An arginine at the end of a helix stands out in this site on the target, a VRR-NUC domain protein: both chains of the starting antibody Fv reach it. All structures and binding outcomes described here come from computation, and none has been measured.

Target sequence: MKESYIVKAILKHLKRVPGCFCWKEHGGMYGTAGIPDIIACIGGRFFAFEVKTERGRATKLQEATLRKILAAGGMASVVRSVADVQAVIEDALHRDKDCKGTIHKKEEIPDELDERI

Starting antibody: VH: EVQLQESGPSLVKPSQTLSLTCSVTGDSIARHGWSWIRKFPGNKLEYMGYISINGLTNYHPSLKSRISITRDTSKNQHYLQLSSVTTEDTATYYCANGDFSYWGEGTLVTVSA VL: DIVLTQSPATLSVTPGDSVSLSCRASQSVVLNLHWYQQKSHESPRLLIKYASKSVSGIPSRFSGSGSGTDFTLSINSVETEDFGMYFCQQNHETPYTFGGGTKLEIK

Here is the predicted structure of the unmutated complex.
Amino acid sequence: MKESYIVKAILKHLKRVPGCFCWKEHGGMYGTAGIPDIIACIGGRFFAFEVKTERGRATKLQEATLRKILAAGGMASVVRSVADVQAVIEDALHRDKDCKGTIHKKEEIPDELDERI
Amino acid sequence: EVQLQESGPSLVKPSQTLSLTCSVTGDSIARHGWSWIRKFPGNKLEYMGYISINGLTNYHPSLKSRISITRDTSKNQHYLQLSSVTTEDTATYYCANGDFSYWGEGTLVTVSA
Amino acid sequence: DIVLTQSPATLSVTPGDSVSLSCRASQSVVLNLHWYQQKSHESPRLLIKYASKSVSGIPSRFSGSGSGTDFTLSINSVETEDFGMYFCQQNHETPYTFGGGTKLEIK
Repeated sequence: MKESYIVKAILKHLKRVPGCFCWKEHGGMYGTAGIPDIIACIGGRFFAFEVKTERGRATKLQEATLRKILAAGGMASVVRSVADVQAVIEDALHRDKDCKGTIHKKEEIPDELDERI
Repeated sequence: EVQLQESGPSLVKPSQTLSLTCSVTGDSIARHGWSWIRKFPGNKLEYMGYISINGLTNYHPSLKSRISITRDTSKNQHYLQLSSVTTEDTATYYCANGDFSYWGEGTLVTVSA
Repeated sequence: DIVLTQSPATLSVTPGDSVSLSCRASQSVVLNLHWYQQKSHESPRLLIKYASKSVSGIPSRFSGSGSGTDFTLSINSVETEDFGMYFCQQNHETPYTFGGGTKLEIK
């Protein structure tokens, strides 16, 4: 199965997820290198999905970008199917419920954000 | 509080189908995704598969031909079926929610002639 | 599959000691690595999420560090209730996988 078919299926699925705004990233000459294939905002949370076929792996550049996203408090992972995407969404939003009772406390803005430059 | 309880046979013969039930109390199974995990002798944990809120399944590739995870929301239960078992399938079987924050007590299943 | 290798397999300590448990991934999981504790006859409990982030209700003596392939769980001043099994778990890509565990036991 081609990666492009997997990306299309994921985008179709994400459009039906409540509170989701998503798009396919197209790498440009001037864009951030290693940007994941799909970006989504779901319930105010940033999600990035690197789409790979069964044998595909993230490059070192893609990995570095995924790390920056995670360090900034977003969600980033490798996915190979719609089911993978749904599992990532459910896992991430469930873990966030443990934090919702604290409502954007200052302690959730780590000093690491100052180091992203 | 969400509680999970596995039930099913403790002894299964080789080539048979292992069937387990996870009964959930304290919340509706329709509101969450659910996983099955097994622990082999020697404490190795293996994620077996997942069923999402909307019924999408994700299975460990090594089990894909033999595994089925289903649910019955009216009974508030979800199920594991593993076909064509061998002695290598002897393990303690756990059900859990999708992010593994709630686990059942586990049930030991022995596969032997 | 991403293999998580935990070491040591068993760690014998006296209460009050500080310890470090290792988890190594066969390929990068970036920061998508989580730590669980399982005491005898109990369900696993999440201790640390996303390599180093605290979890509500978990004592501050538990901390995590690392990224990519090498991760550490640290327990400062082990208490008697801390004895049990510790597992790392990755959710970077499916299938999700667990480490083989480290048993923390009284010396």

Numbering runs sequentially along each chain, without an antibody numbering scheme. Each mutant is built on and compared with the template, the best design so far.

What does heavy I53K + T57M do? Heavy I53 lies against target E90 and hydrogen-bonds to it through the backbone, while heavy T57 grazes target A83. The mutant ranks about the same, so the template stays. Both new residues keep the old contacts, which may explain the tie.

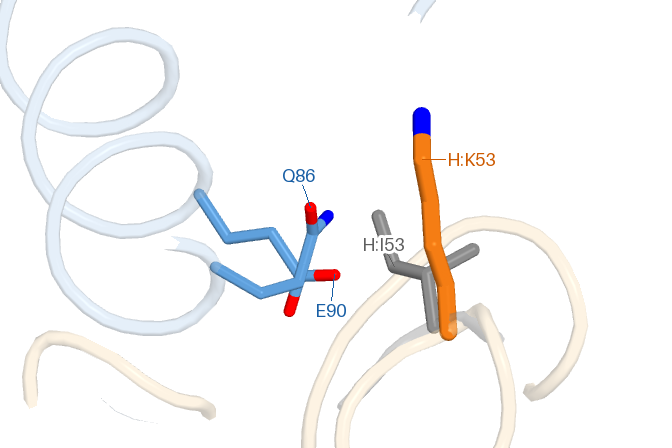
Heavy I53K beside target Q86 and E90, with the old side chain gray, the new one orange and target residues blue. Dashes in these pictures mark polar contacts in a single prediction; the discussion ignores those that don't recur across predictions.

How does light N91S + H92L fare? Light N91 hydrogen-bonds to target D91, and light H92 rests on target S77 and V78, pairing backbones with the latter. Predicted affinity is essentially unchanged, and the pair is not kept. Leucine preserves the strand contacts. Serine loses the bond to target D91, but light Y50 gains one, perhaps compensating.

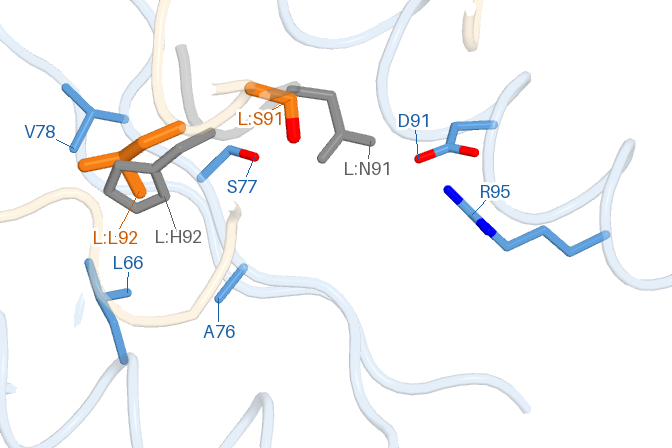
Light N91S + H92L near target S77, V78 and D91.

What about heavy I53V + light L31I? The original isoleucine contacts target E90, and the leucine sits against target L70 and A71. Predicted affinity decreases sharply. No reliable pose emerges, so contacts cannot explain why such conservative changes cost so much.

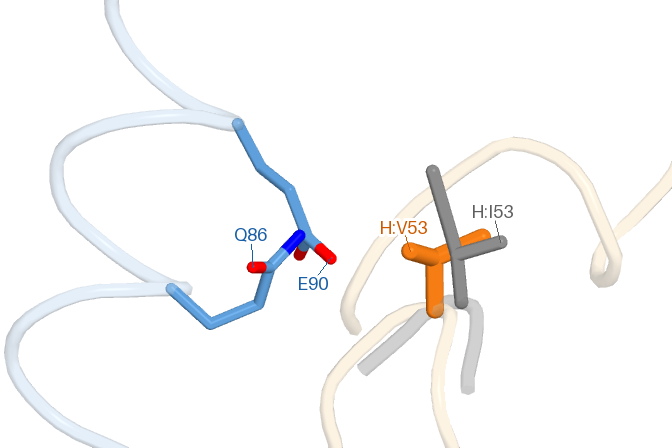
Heavy I53V with target Q86 and E90.

What follows from heavy H32N + D99P? Heavy H32 skims target H94. Heavy D99 hydrogen-bonds to that histidine and lies against target R95 and the likewise negative D91. This mutant ranks better and becomes the template. Asparagine now hydrogen-bonds to target H94, while proline keeps the packing and bonds to target R95 through its backbone. Relief of charge repulsion plausibly helps, though the new bonds may contribute too.

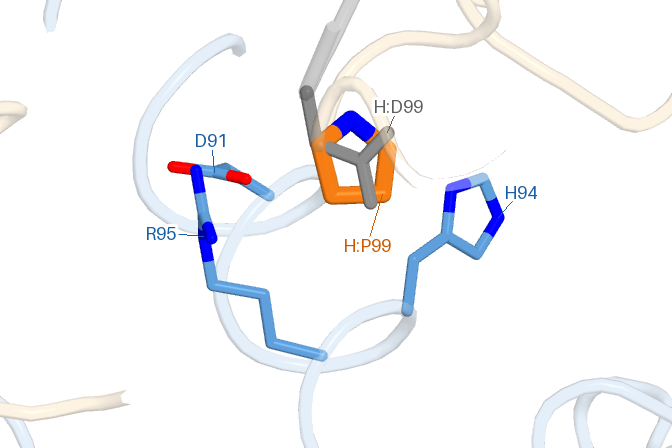
Heavy D99P beside target D91, H94 and R95.

How does light Y50L + T94R compare? Light Y50 leans on target M75 and R95, and light T94 hydrogen-bonds to target D84. The mutant is predicted to bind worse. Arginine forms a salt bridge with target D84, but leucine only brushes target L70, and other contacts with target R95 and D91 disappear. Losing the aromatic ring may outweigh the added charge pair.

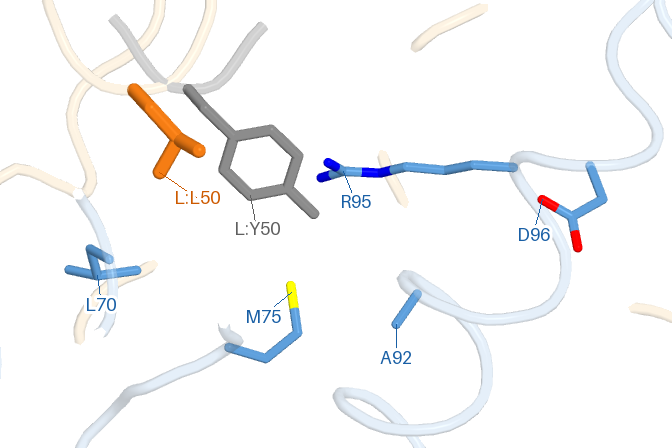
Light Y50L near target L70, M75 and R95.

What happens with heavy N32H + light H92L? Heavy N32 hydrogen-bonds to target H94, and light H92 lies along target S77 and V78. Predicted affinity decreases. Both replacements retain their partners, but heavy P99 loses its bond to target R95, suggesting an indirect cost.

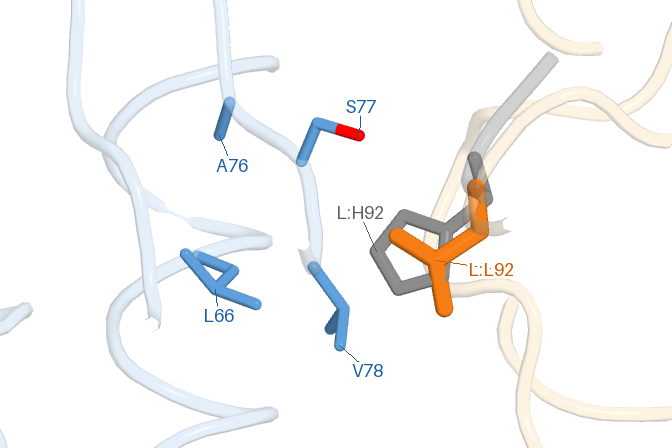
Light H92L beside target S77 and V78.

Where does heavy Y102I + light S28F land? The tyrosine only just reaches target D98, as the serine does target E63. The mutant ranks far worse and cannot be placed on the target with confidence. Phenylalanine might be too bulky for this polar edge, but either mutation could be responsible.

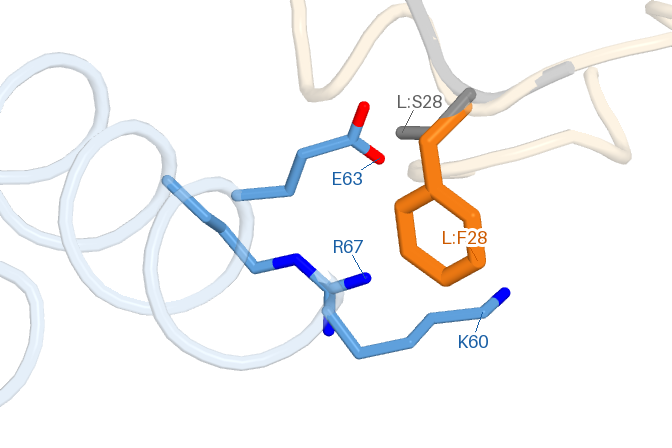
Light S28F with target K60, E63 and R67.

What comes of light E93W + T94V? Light E93 touches target V78 and forms a salt bridge with target R80, while light T94 hydrogen-bonds to target D84. The pair is predicted to bind worse. Tryptophan settles against target R57 and V78, and valine makes only faint contact. The new packing apparently fails to repay the lost polar interactions.

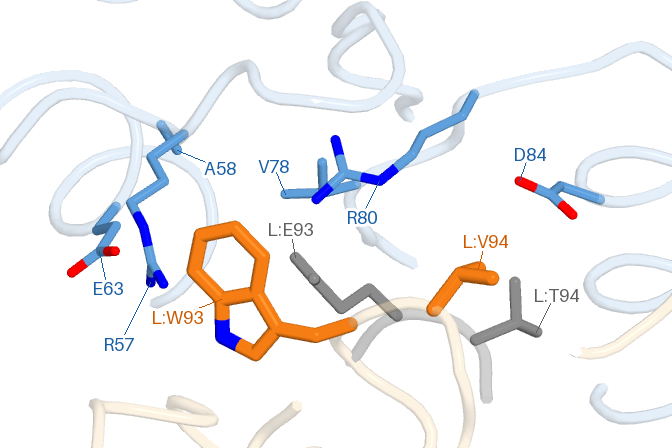
Light E93W + T94V near target R57, V78, R80 and D84.

And heavy N97Y + light E93T? Heavy N97 grazes target H94, and light E93 pairs with target R80. The ranking hardly moves, and the template stays. Tyrosine presses against target H94, and threonine hydrogen-bonds to the backbone of target V78. These gains may offset losing both the salt bridge and heavy P99's contacts with target R95.

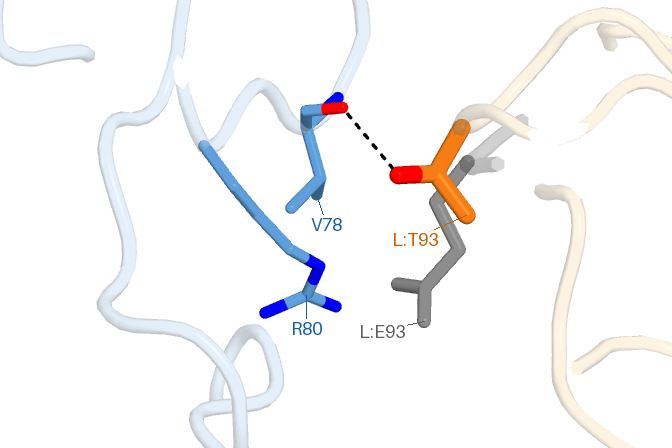
Light E93T beside target V78 and R80.

What does light N91S + H92L do on the present template? As before, light N91 bonds to target D91, and light H92 rests on target S77 and V78. Predicted affinity increases, and both mutations are carried forward. Leucine holds the strand, serine lightly touches target S77, D91 and R95, and light Q27 gains packing against target R57. The pair was neutral before heavy H32N + D99P, so its value appears to depend on that background.

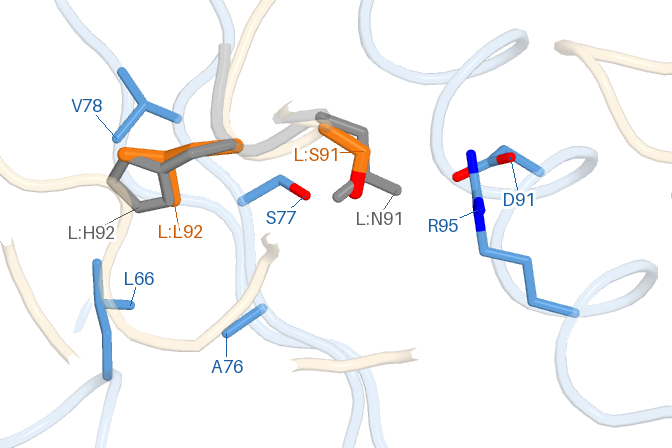
Light N91S + H92L among target S77, V78, D91 and R95.

How does heavy I53F + light Y50W turn out? The isoleucine lies against target E90, and the tyrosine now against target L70 and R95. The mutant ranks worse. Phenylalanine shifts its packing to target Q86, while tryptophan adds target M75 and a hydrogen bond to target D96. Light S28 loses its packing with target E63, but given the gains, the contacts offer no clear explanation.

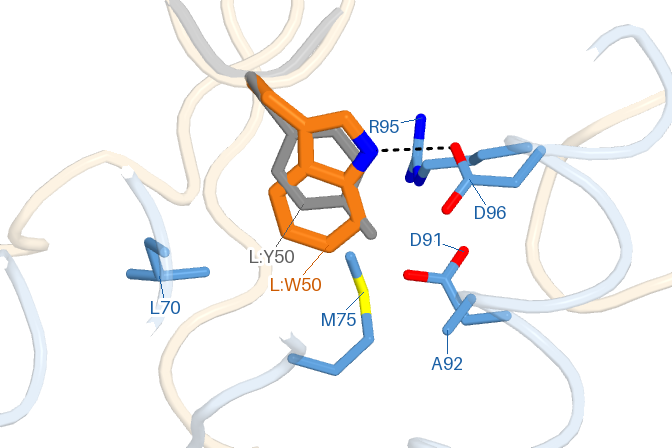
Light Y50W near target L70, M75, R95 and D96.

What is the effect of heavy S52R + light L92Y? The serine skims target Q86 and E90, and the leucine sits on target S77 and V78. The mutant is predicted to bind far worse, with no dependable pose. Both replacements are larger, so crowding is a possible cause.

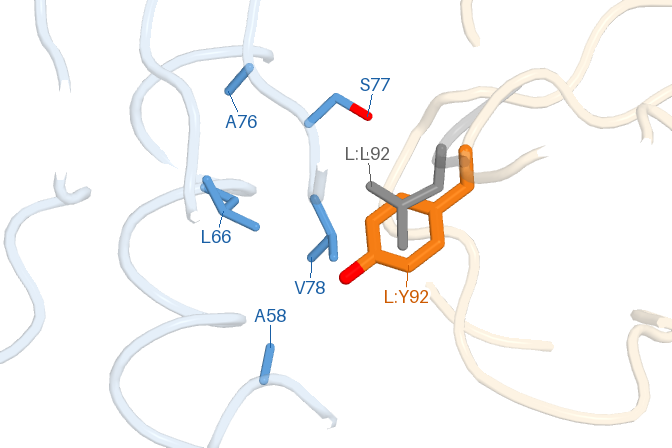
Light L92Y with target L66, S77 and V78.

What about heavy S101R + light Y96R? The serine brushes target H94, and the tyrosine brushes target A87, V88 and D91. Predicted affinity decreases. Neither arginine forms a salt bridge despite nearby acids, and the heavy chain loses hydrogen bonds to target H94 and R95. Unpaired positive charge may disturb this polar network.

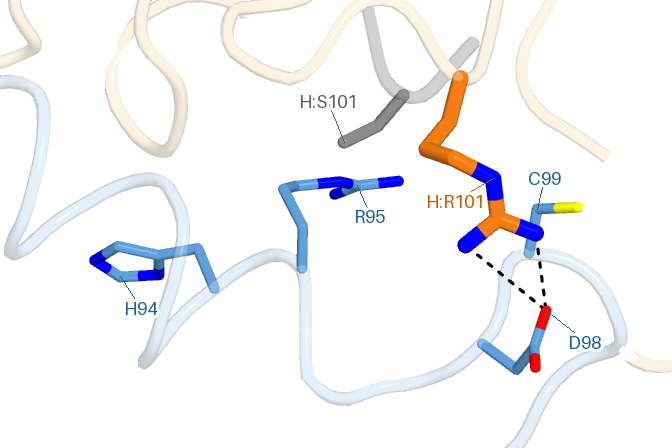
Heavy S101R near target H94, R95, D98 and C99.

How does heavy T57L + light T94I fare? Heavy T57 grazes target A83, and light T94 hydrogen-bonds to target D84. The mutant is predicted to bind better and becomes the template. Leucine remains peripheral, and isoleucine trades the hydrogen bond for packing. Elsewhere, heavy I53 reaches target I117, heavy N58 settles on target A83, and light Y96 bonds to target D91. These adjustments may explain the gain, despite lost bonds to target H94 and R95.

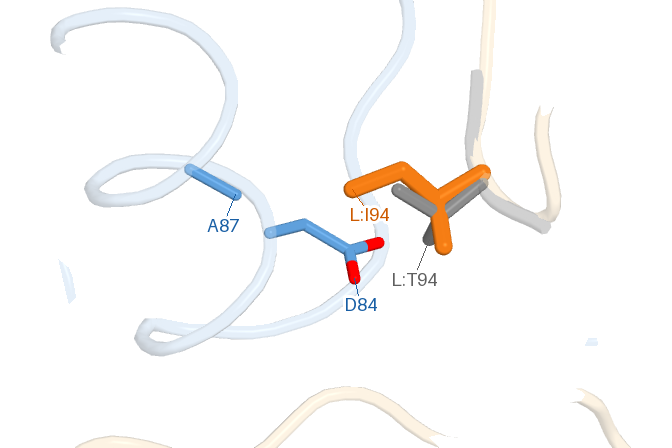
Light T94I beside target D84 and A87.

What happens with heavy N32M + light H34Y? The asparagine hydrogen-bonds to target H94, and the histidine both bonds to and rests against target R95. The mutant ranks far worse. Methionine offers only packing, tyrosine bonds to target D91 instead, and light K49 loses its bond to the backbone of target R95. Breaking this network is the likely cost.

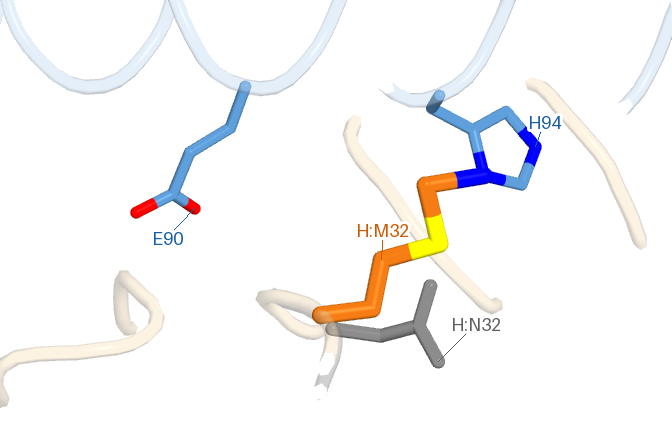
Heavy N32M near target E90 and H94, with the old binder laid onto the new pose.

Where does light S28H + S56Y land? Light S28 now hydrogen-bonds to target E63, and light S56 touches target D98. Predicted affinity decreases. Histidine keeps contact with target E63 but loses the bond, which may matter more than tyrosine's added reach to target H104.

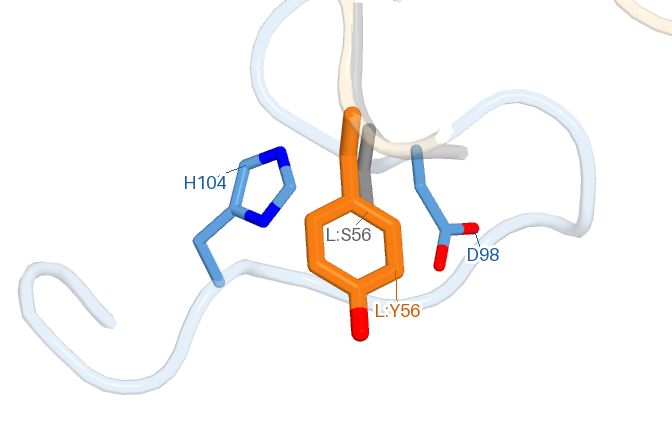
Light S56Y beside target D98 and H104.

What does heavy I53R + light L31P do? The isoleucine lies against target E90, R116 and I117, and the leucine against target R67, L70 and A71. The mutant is predicted to bind far worse. Arginine gains salt bridges to target E90 and D114, but proline retains only target L70, and neighboring light residues lose target R57 and L66. Proline may distort its loop, though its effect is not isolated.

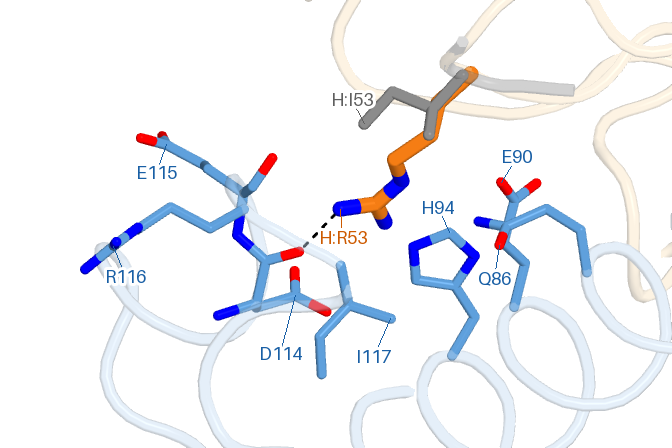
Heavy I53R among target E90, H94, D114 and I117.

Which design ranks best overall? It carries heavy H32N + T57L + D99P and light N91S + H92L + T94I. It is predicted to bind far better than the start, with a confidently modelled interface.

Final antibody: VH: EVQLQESGPSLVKPSQTLSLTCSVTGDSIARNGWSWIRKFPGNKLEYMGYISINGLLNYHPSLKSRISITRDTSKNQHYLQLSSVTTEDTATYYCANGPFSYWGEGTLVTVSA VL: DIVLTQSPATLSVTPGDSVSLSCRASQSVVLNLHWYQQKSHESPRLLIKYASKSVSGIPSRFSGSGSGTDFTLSINSVETEDFGMYFCQQSLEIPYTFGGGTKLEIK

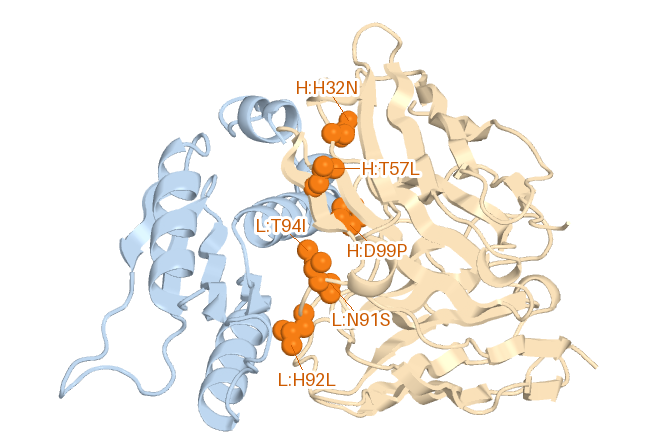
The final complex, with the target pale blue, the binder pale orange and side chains that differ from the start as orange spheres.

What does this target want from a binder? Around target D91, H94 and R95, the predictions favor uncharged hydrogen-bonding partners (heavy N32 and light H34, Y36, Q89 and Y96), with proline replacing the acid at heavy 99. They favor hydrophobic cover for target L70 from light V30, L31 and Y50, and backbone pairing with target V78 from light L92, beside a small S91. Light E93 supplies an acid for target R80, light S28 a hydroxyl for target E63, and heavy I53 and light I94 aliphatic packing.

Because mutations come in pairs, the cautions are tentative. The predictions disfavor mutants that replace light L31 or Y50, enlarge light S28, break the hydrogen bonds at heavy N32 and light H34, or introduce arginine, even when it finds a salt bridge.